The binder covers a surface made of two helical stretches and their neighboring loops on a bacterial DUF2442 domain-containing protein. Exposed hydrophobic side chains lie there among acidic and polar ones. The binder is a nanobody of 118 residues, with three variable loops, CDR1 to CDR3, on a supporting framework.

Target sequence: MTTLQTEIQIAKAQNVTVTDDSLTVDLTDGRTISVPLAWYPRLVHSTPQERNNWRLIGNGEGIHWPDLDEDLSVEGLLLGRPSGESQRSFQRWLDERAQRSKQS

Starting nanobody: QVQLVETGGGLVQAGGSLRLSCATSGFIDNILVEGWYRQAPGKERELVASITGRGLTLYADSVKGRFTISRDNAKNTISLEMNSLKPDDTAVYYCNIIYFRGGYINNWGQGTQVTVSS

Folding the sequences together gives this model.
């Protein structure tokens, strides 16, 4: 009889849903985690096409949005960590995004 | 705490113009970006125009050349001047602000309806 073991190290994402208000991640161990979208300002300041274009990285240990150059770790989500991006970094991303729109 | 109030929506014929305004109640330093979004029935909310804290503007392709976002710092308002309106512009328009106060804060207004008839 195999003892069920709780692994505290590697929970993996298998599905991601982004709404106007929340980021929801389904994990391979059966849990679902939902956090306020406001924790991740790049996801707030994005189009539906951009926020829905996500990819799993590290076999589901992380999530990447190529259009936003945003990475999230499942470990960070489990620990309740919002974006650690500095104001200066986010401001730079916003400005670059606005400048690209003018050159298209 | 901080509240956003949109005004200026309404019914207008195609080809017409409207000017939306968004007023902020309360003082905000460290504004990172302010913007207008819209949501038509059955669609996701989409960014229409934004202006960064440093004054750089961004427009959705569908409104470039027709819409202009501006900020009046003395009145704590942002405005969206909408010209050459089309029926496809019909939506609820929402004002949004992202600022930093011990963390990122994201505020939305209640929305104002814009209806463009042909």
């Amino acid at each position: 009889m195999t003892t069920l073991q709780t692994e505290i190290q590697i929970a993996k994402a298998q599905n991601v849903t982004v709404t106007d208000d929340s980021l929801t991640v389904d994990l391979t161990d059966g849990r679902t985690i939902s956090v306020p979208l406001a924790w991740y300002p790049r996801l707030v300041h994005s189009t539906p096409q951009e926020r829905n274009n996500w990819r799993l990285i590290g076999n589901g240990e992380g999530i990447h949005w190529p259009d936003l150059d945003e990475d999230l770790s499942v470990e960070g989500l489990l620990l309740g960590r919002p974006s650690g991006e500095s104001q200066r970094s986010f401001q730079r991303w916003l400005d670059e995004r606005a400048q690209r729109s003018k050159q298209s | 705490q901080v509240q956003l109030v949109e005004t200026g929506g309404g019914l207008v014929q195609a080809g017409g113009s409207l000017r939306l305004s968004c007023a902020t109640s309360g003082f905000i330093d460290n504004i990172l970006v302010e913007g207008w979004y819209r949501q038509a029935p059955g669609k996701e909310r989409e960014l229409v125009a934004s202006i960064t804290g440093r004054g750089l503007t961004l427009y959705a392709d569908s409104v470039k050349g027709r819409f202009t976002i501006s900020r009046d710092n003395a009145k704590n308002t942002i405005s969206l001047e909408m010209n050459s309106l089309k029926p496809d512009d019909t939506a609820v328009y929402y004002c949004n602000i992202i600022y930093f106060r011990g963390g990122y804060i994201n505020n939305w207004g209640q929305g104002t309806q814009v209806t463009v008839s042909s």

Every structure and binding effect described here is predicted by computer, and none has been measured at the bench. Residues are numbered sequentially along each chain, without an antibody numbering scheme. Mutations are always in the binder, and each step is compared with the reference, the best design up to that point.

What does T52I do in CDR2, where the threonine packs on target L94 and hydrogen-bonds to target D95? The mutation is computed to be highly unfavorable, and no reliable binding arrangement emerges. Isoleucine is larger and has no hydroxyl, so it may crowd the helix or put a greasy group against the aspartate.

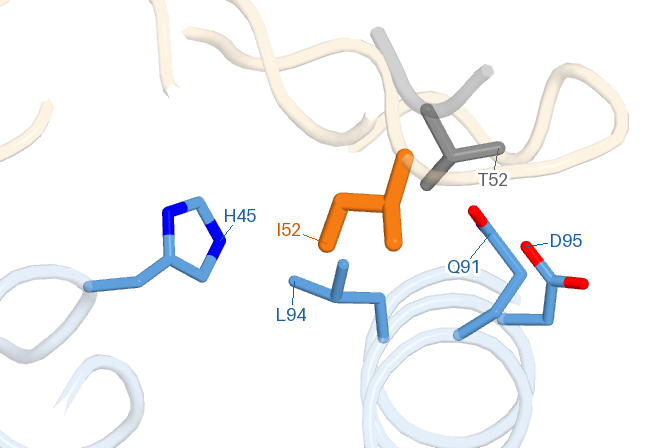
T52I overlaid on the reference pose near target H45, Q91, L94 and D95, with the old side chain gray, the new one orange and target residues blue. Only one of the repeated predictions is pictured each time, with dashes for its possible hydrogen bonds; the text follows the consensus of the predictions, so the two can differ.

How does T52A+L56R+F100Y fare? Binder T52 touches target L94 and D95, L56 rests on target D95 and Q99, and F100 in CDR3 lies against target Q87. The modelled interface deteriorates sharply, leaving the binder's placement uncertain. Losing the hydroxyl at 52 could contribute, but the three mutations cannot be separated.

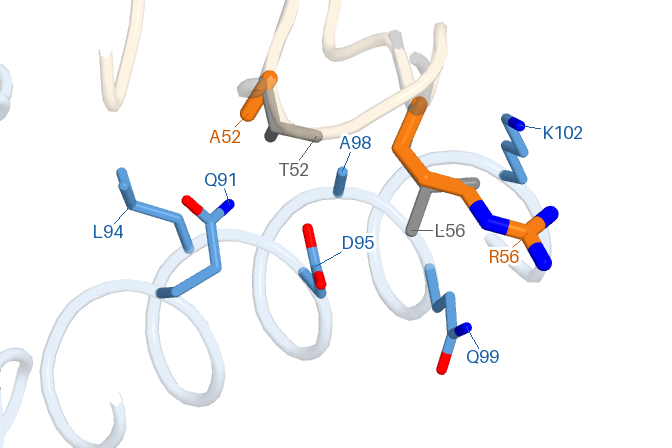
T52A and L56R overlaid on the reference pose near target L94, D95, A98 and Q99.

What about T52I+R54H+F100Q? Besides the contacts of T52 and F100 just described, this involves binder R54, which packs on target Q91 and forms a salt bridge with D95. The variant is expected to be a much weaker binder, with no dependable pose. T52I has a similar effect alone, so little can be learned about the other two.

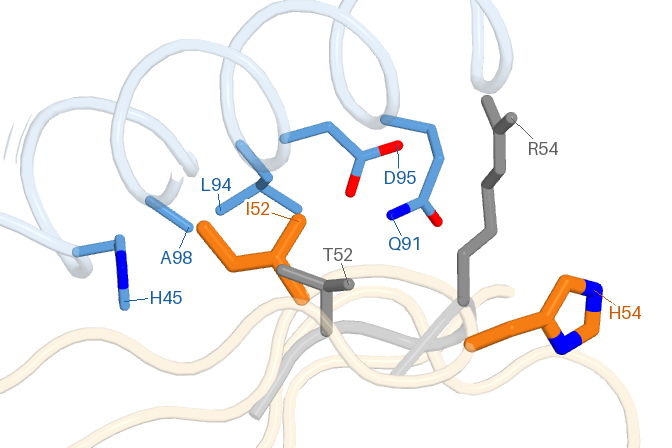
T52I and R54H overlaid on the reference pose near target Q91, L94 and D95.

What follows from L58D, at a CDR2 leucine lying on target R97, A98 and S101? The change is computed to be very unfavorable, and the complex cannot be modelled with confidence. An aspartate might seem a natural partner for R97, but this spot probably needs nonpolar bulk, and partly burying a charge is costly.

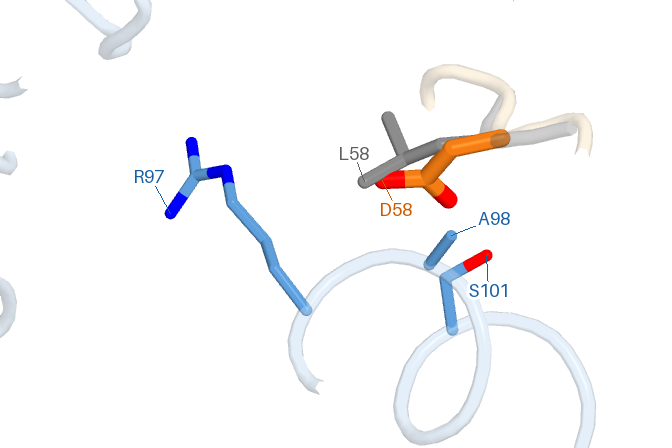
L58D overlaid on the reference pose beside target R97, A98 and S101.

What is the effect of Y104F in CDR3, where the tyrosine packs on target P41 and F90 and hydrogen-bonds to the backbone of E85 and S86? The modelled interface improves, and Y104F enters the reference. The phenylalanine keeps P41 and F90 and packs on E85 and Q87, while binder L32 also reaches Q87. The ring seems to matter more than the hydroxyl, whose hydrogen bonds may not repay the cost of leaving water.

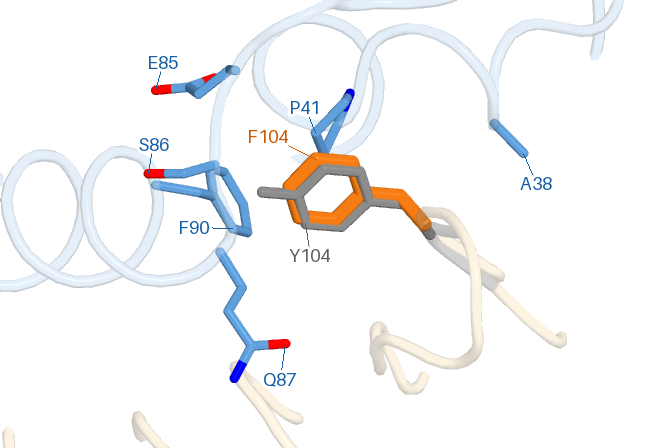
Y104F among target A38, P41, E85, S86, Q87 and F90.

How does the design respond to R54N, at the arginine that forms a salt bridge with target D95? It is expected to be a stronger binder, and the mutation is kept. N54 hydrogen-bonds to D95 and packs against it, and binder S50 gains a hydrogen bond to target H45. A short amide may serve the aspartate with less loss of flexibility than a long arginine, and let CDR2 settle.

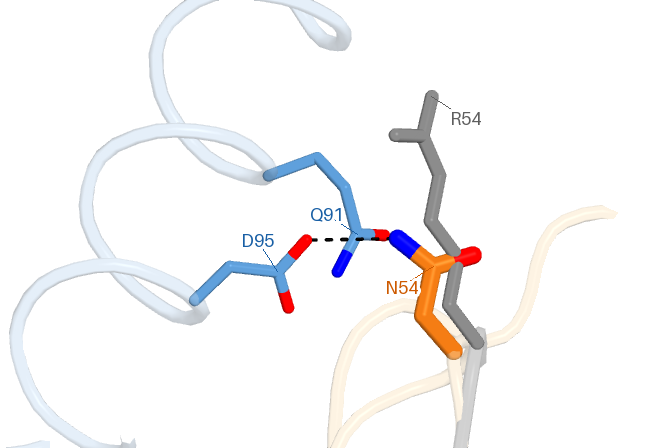
R54N beside target Q91 and D95.

What comes of L58I, at the leucine on target R97, A98 and S101? The modelled interface is about as good as before, so the reference stays. Isoleucine keeps R97 and A98 but leaves S101, and small gains and losses elsewhere appear to cancel. Set beside L58D, this suggests that nonpolar character counts for more here than exact shape.

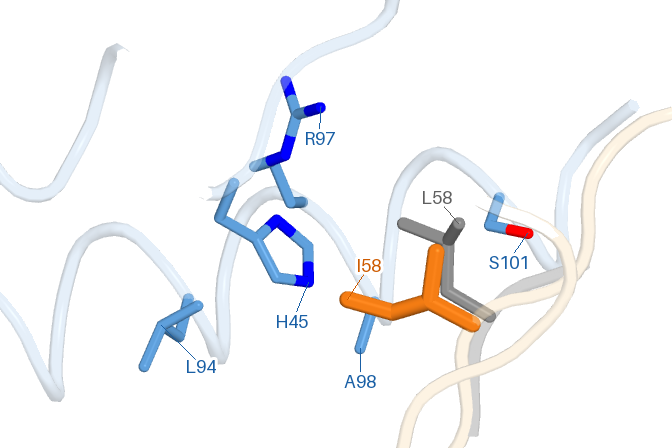
L58I near target R97, A98 and S101.

Where does L32T+S50H+T57E lead? In CDR1, L32 packs on target Q87, F90 and Q91; S50 hydrogen-bonds to target H45; and T57 only grazes target A98, S101 and K102. The combination is computed to be strongly unfavorable and yields no trustworthy pose. Less hydrophobic cover for F90 or crowding at H45 could be responsible, though no mutation is isolated.

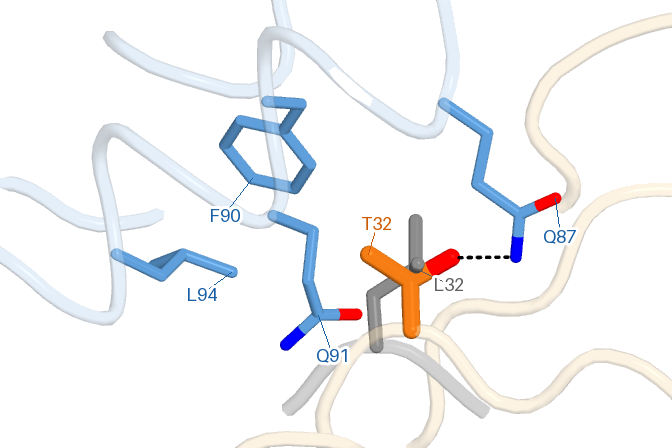
L32T near target Q87, F90, Q91 and L94.

What happens with L58I+I98L+N106L? Binder L58 lies on target R97, A98 and S101, while in CDR3, I98 touches target V44 and F90 and N106 touches A38 and V44. The modelled interface improves, and all three are carried forward. I58 packs on A98, L98 keeps V44 and F90, and L106 rests on V44. Binder F104 gains target A38 and W108 gains D20, although T52 loses its hydrogen bond to D95. Since L58I alone makes little difference, a better hydrophobic fit from the CDR3 pair is a plausible explanation.

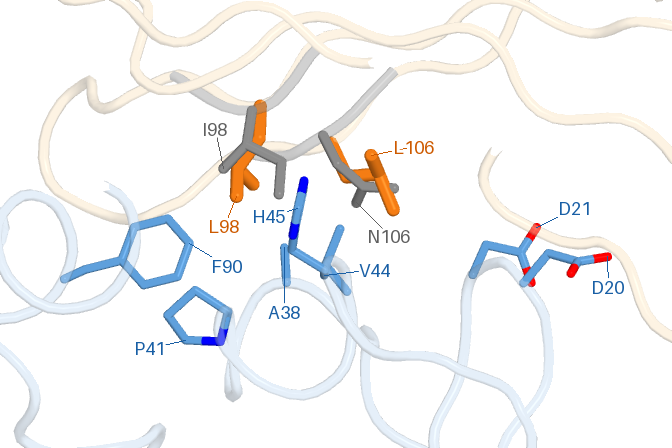
I98L and N106L near target A38, P41, V44 and F90.

What does D29S do, at a CDR1 aspartate with no lasting target contact? It is computed to be roughly neutral and is not adopted. The serine makes no steady contact either, so the charge here probably matters little.

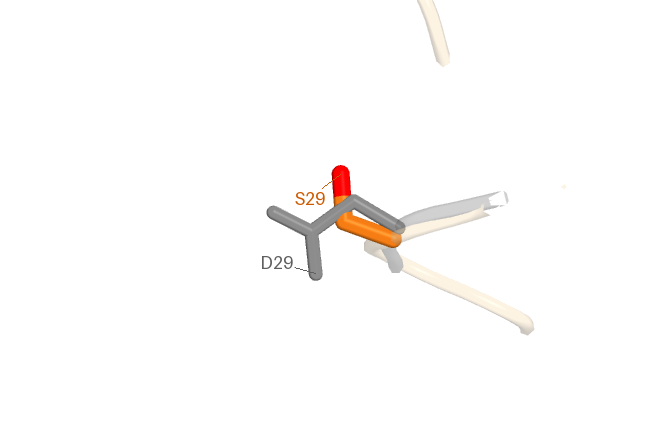
D29S, with no target residue near enough to be drawn.

How does L32F+L56T+L98Q turn out? These leucines pack on target F90, on D95 and A98, and on V44 and F90, respectively. A far weaker binder is expected, and the prediction settles on no convincing pose. A polar glutamine would suit the V44 and F90 patch poorly, but the larger ring at 32 or the smaller residue at 56 may share the blame.

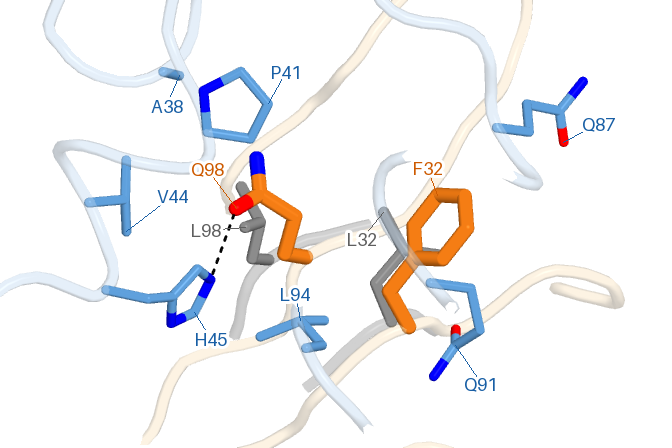
L32F and L98Q near target P41, V44, Q87 and L94.

And L56V+Y59L+L106R? Binder L56 touches target D95 and A98, Y59 has no regular partner, and L106 sits on target V44. The modelled interface deteriorates greatly. V56 keeps only A98, L59 stays out of contact, and R106 packs on A38 and V44 while hydrogen-bonding to the backbone of target D20. That bond may not offset a charge beside a hydrophobic patch and less packing at 56, but the individual effects are unknown.

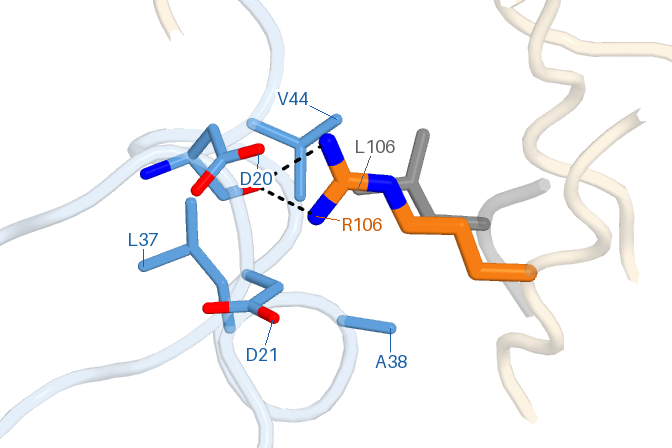
L106R near target D20, D21, A38 and V44.

What is the result of N30R, at a CDR1 asparagine that just brushes target Q87? The mutation is computed to be unfavorable. Arginine hardly touches Q87 either, yet the whole binder shifts: V33 moves from target L94 to F90, and binder E44 loses target P48 and N52. The local contacts do not explain the decline.

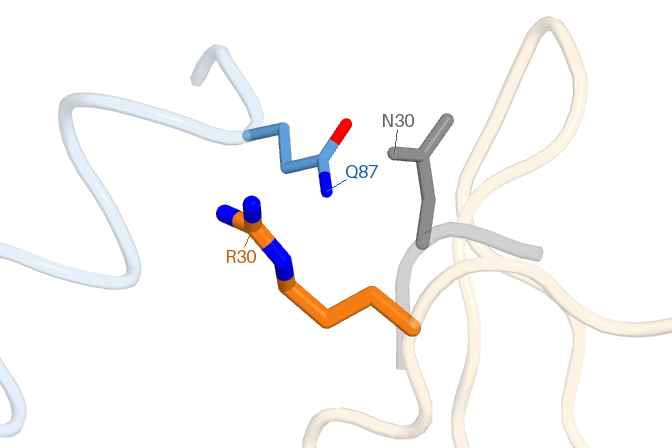
N30R beside target Q87.

What does N54R+I58L+L106N bring? It returns to the starting residues where N54 hydrogen-bonds to target D95, I58 packs on A98 and L106 packs on V44. This variant is expected to be a weaker binder. R54 regains its salt bridge and L58 its wider footprint, and N106 still touches V44, but binder L56 loses target A98 and F104 loses A38. The result agrees with the earlier preference for asparagine at 54, without isolating it.

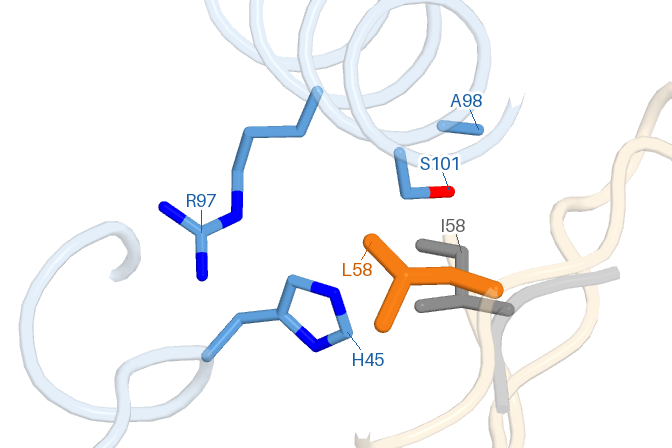
I58L near target H45, R97, A98 and S101.

How about D29S+I31A+G53N, at two CDR1 positions and one in CDR2, none in steady contact with the target? The set is computed to be favorable and joins the reference. S29 and A31 remain out of contact, while N53 hydrogen-bonds to target Q91. Binder V33 moves from target L94 to F90, T52 gains H45 and Y37 gains D20. N30R produces similar rearrangements with the opposite outcome, so the new hydrogen bond is a likelier cause, although I31A could act through loop shape.

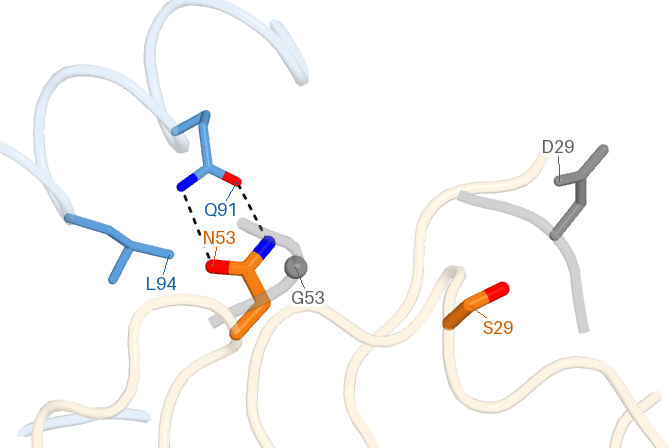
G53N and D29S, shown with target Q91 and L94.

What follows from N54S+L56P+F104E? Binder N54 now hydrogen-bonds to target D95 and the backbone of L94, L56 packs on R97 and A98, and F104 is surrounded by target A38, P41, E85, S86, Q87 and F90. The modelled interface deteriorates severely, with no well-defined pose. Glutamate puts a charge in a largely nonpolar pocket near E85, and proline may distort CDR2; either could suffice.

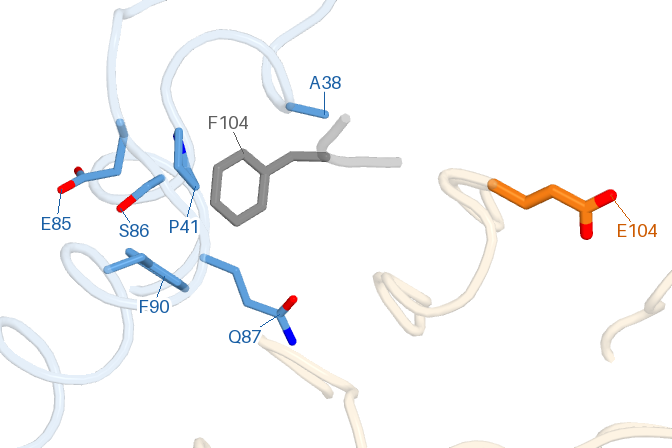
F104E overlaid on the reference pose among target A38, P41, E85 and F90.

What does L98Y do, where the leucine packs on target A38, P41, V44 and F90? The variant is expected to be a much weaker binder. Tyrosine keeps all these partners and adds a hydrogen bond to the backbone of A38, but binder F104 loses target A38 and E85, and T52 loses L94. The larger ring probably competes with F104 for limited space.

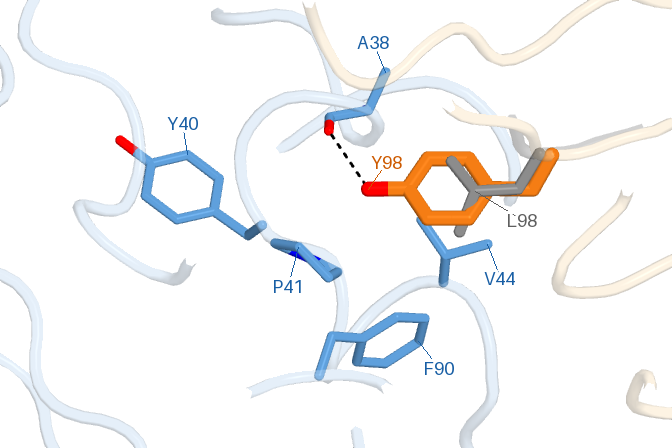
L98Y among target A38, Y40, P41, V44 and F90.

How does V33Y+I51H+I58Q fare? Binder V33 packs on target H45 and F90, I51 is at the fringe of H45, and I58 now lies along target H45, S46 and T47. The combination is computed to be unfavorable. Y33 trades F90 for V44, H51 has no steady contact, and Q58 replaces its packing with a hydrogen bond to the backbone of H45. Binder S50 and W108 lose their hydrogen bonds to target H45 and D21. Disturbed packing around H45 is a possible cause, which cannot be pinned on one mutation.

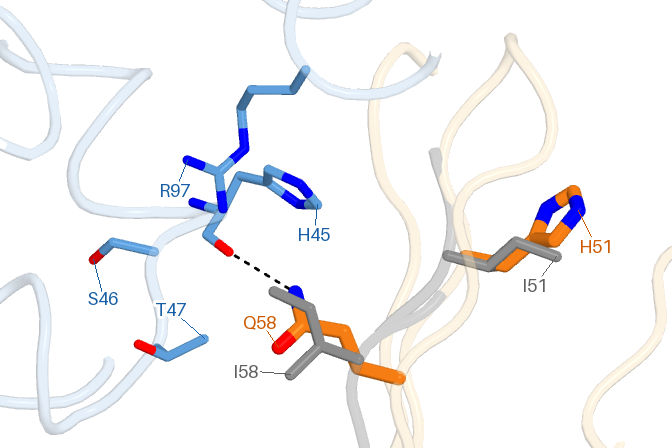
I58Q and I51H near target H45, S46, T47 and R97.

What is the effect of N54S+I58L+F104Y? Binder N54 bonds to target L94 and D95, I58 lies on the H45 to T47 loop, and F104 fills the pocket by P41 and F90. The modelled interface deteriorates by a wide margin, and the pose shifts. S54 keeps only the bond to D95, L58 returns to R97, A98 and S101, and Y104 hydrogen-bonds to the backbone of E85, S86 and Q87. Binder V33 loses F90 and S50 its bond to H45. Undoing Y104F probably contributes, though the other two mutations may as well.

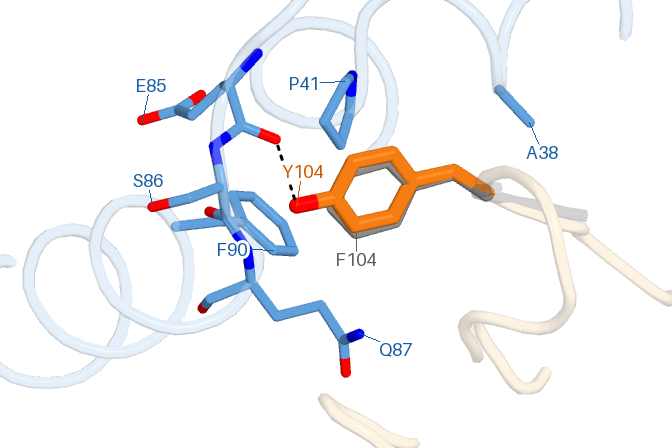
F104Y among target A38, P41, E85, S86, Q87 and F90.

The best design overall carries D29S+I31A+G53N+R54N+L58I+I98L+Y104F+N106L. Its interface is modelled with confidence, and it is expected to be a far stronger binder than the starting nanobody.

Final nanobody: QVQLVETGGGLVQAGGSLRLSCATSGFISNALVEGWYRQAPGKERELVASITNNGLTIYADSVKGRFTISRDNAKNTISLEMNSLKPDDTAVYYCNILYFRGGFILNWGQGTQVTVSS

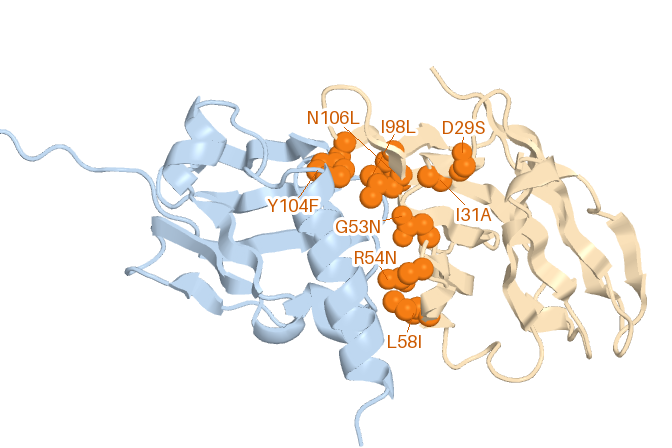
The whole final complex, with the target pale blue, the binder pale orange and side chains that differ from the start as orange spheres.

The predictions favor a binder that covers target A38, P41, V44 and F90 with well-fitted nonpolar side chains: phenylalanine at 104, leucines at 98 and 106, and L32 and V33 against F90. Along the helix bearing target Q91, L94 and D95, they favor compact polar residues, namely threonine at 52 and asparagines at 53 and 54. Leucine at 56 and a branched hydrophobic residue at 58 cover target R97, A98 and the H45 loop, with binder S50 bonding to H45. In the framework, binder Y37, R45 and W108 meet the acidic target D20 and D21, though these positions are never varied.

The clearest things to avoid, according to the predictions, are isoleucine at 52, aspartate at 58, tyrosine at 98 or 104, and arginine at 30. Polar or charged replacements in the hydrophobic patch also look unpromising, though most appear only in combinations. An added hydrogen bond or salt bridge does not by itself make a better design here, and the models tend to favor keeping the nonpolar packing intact.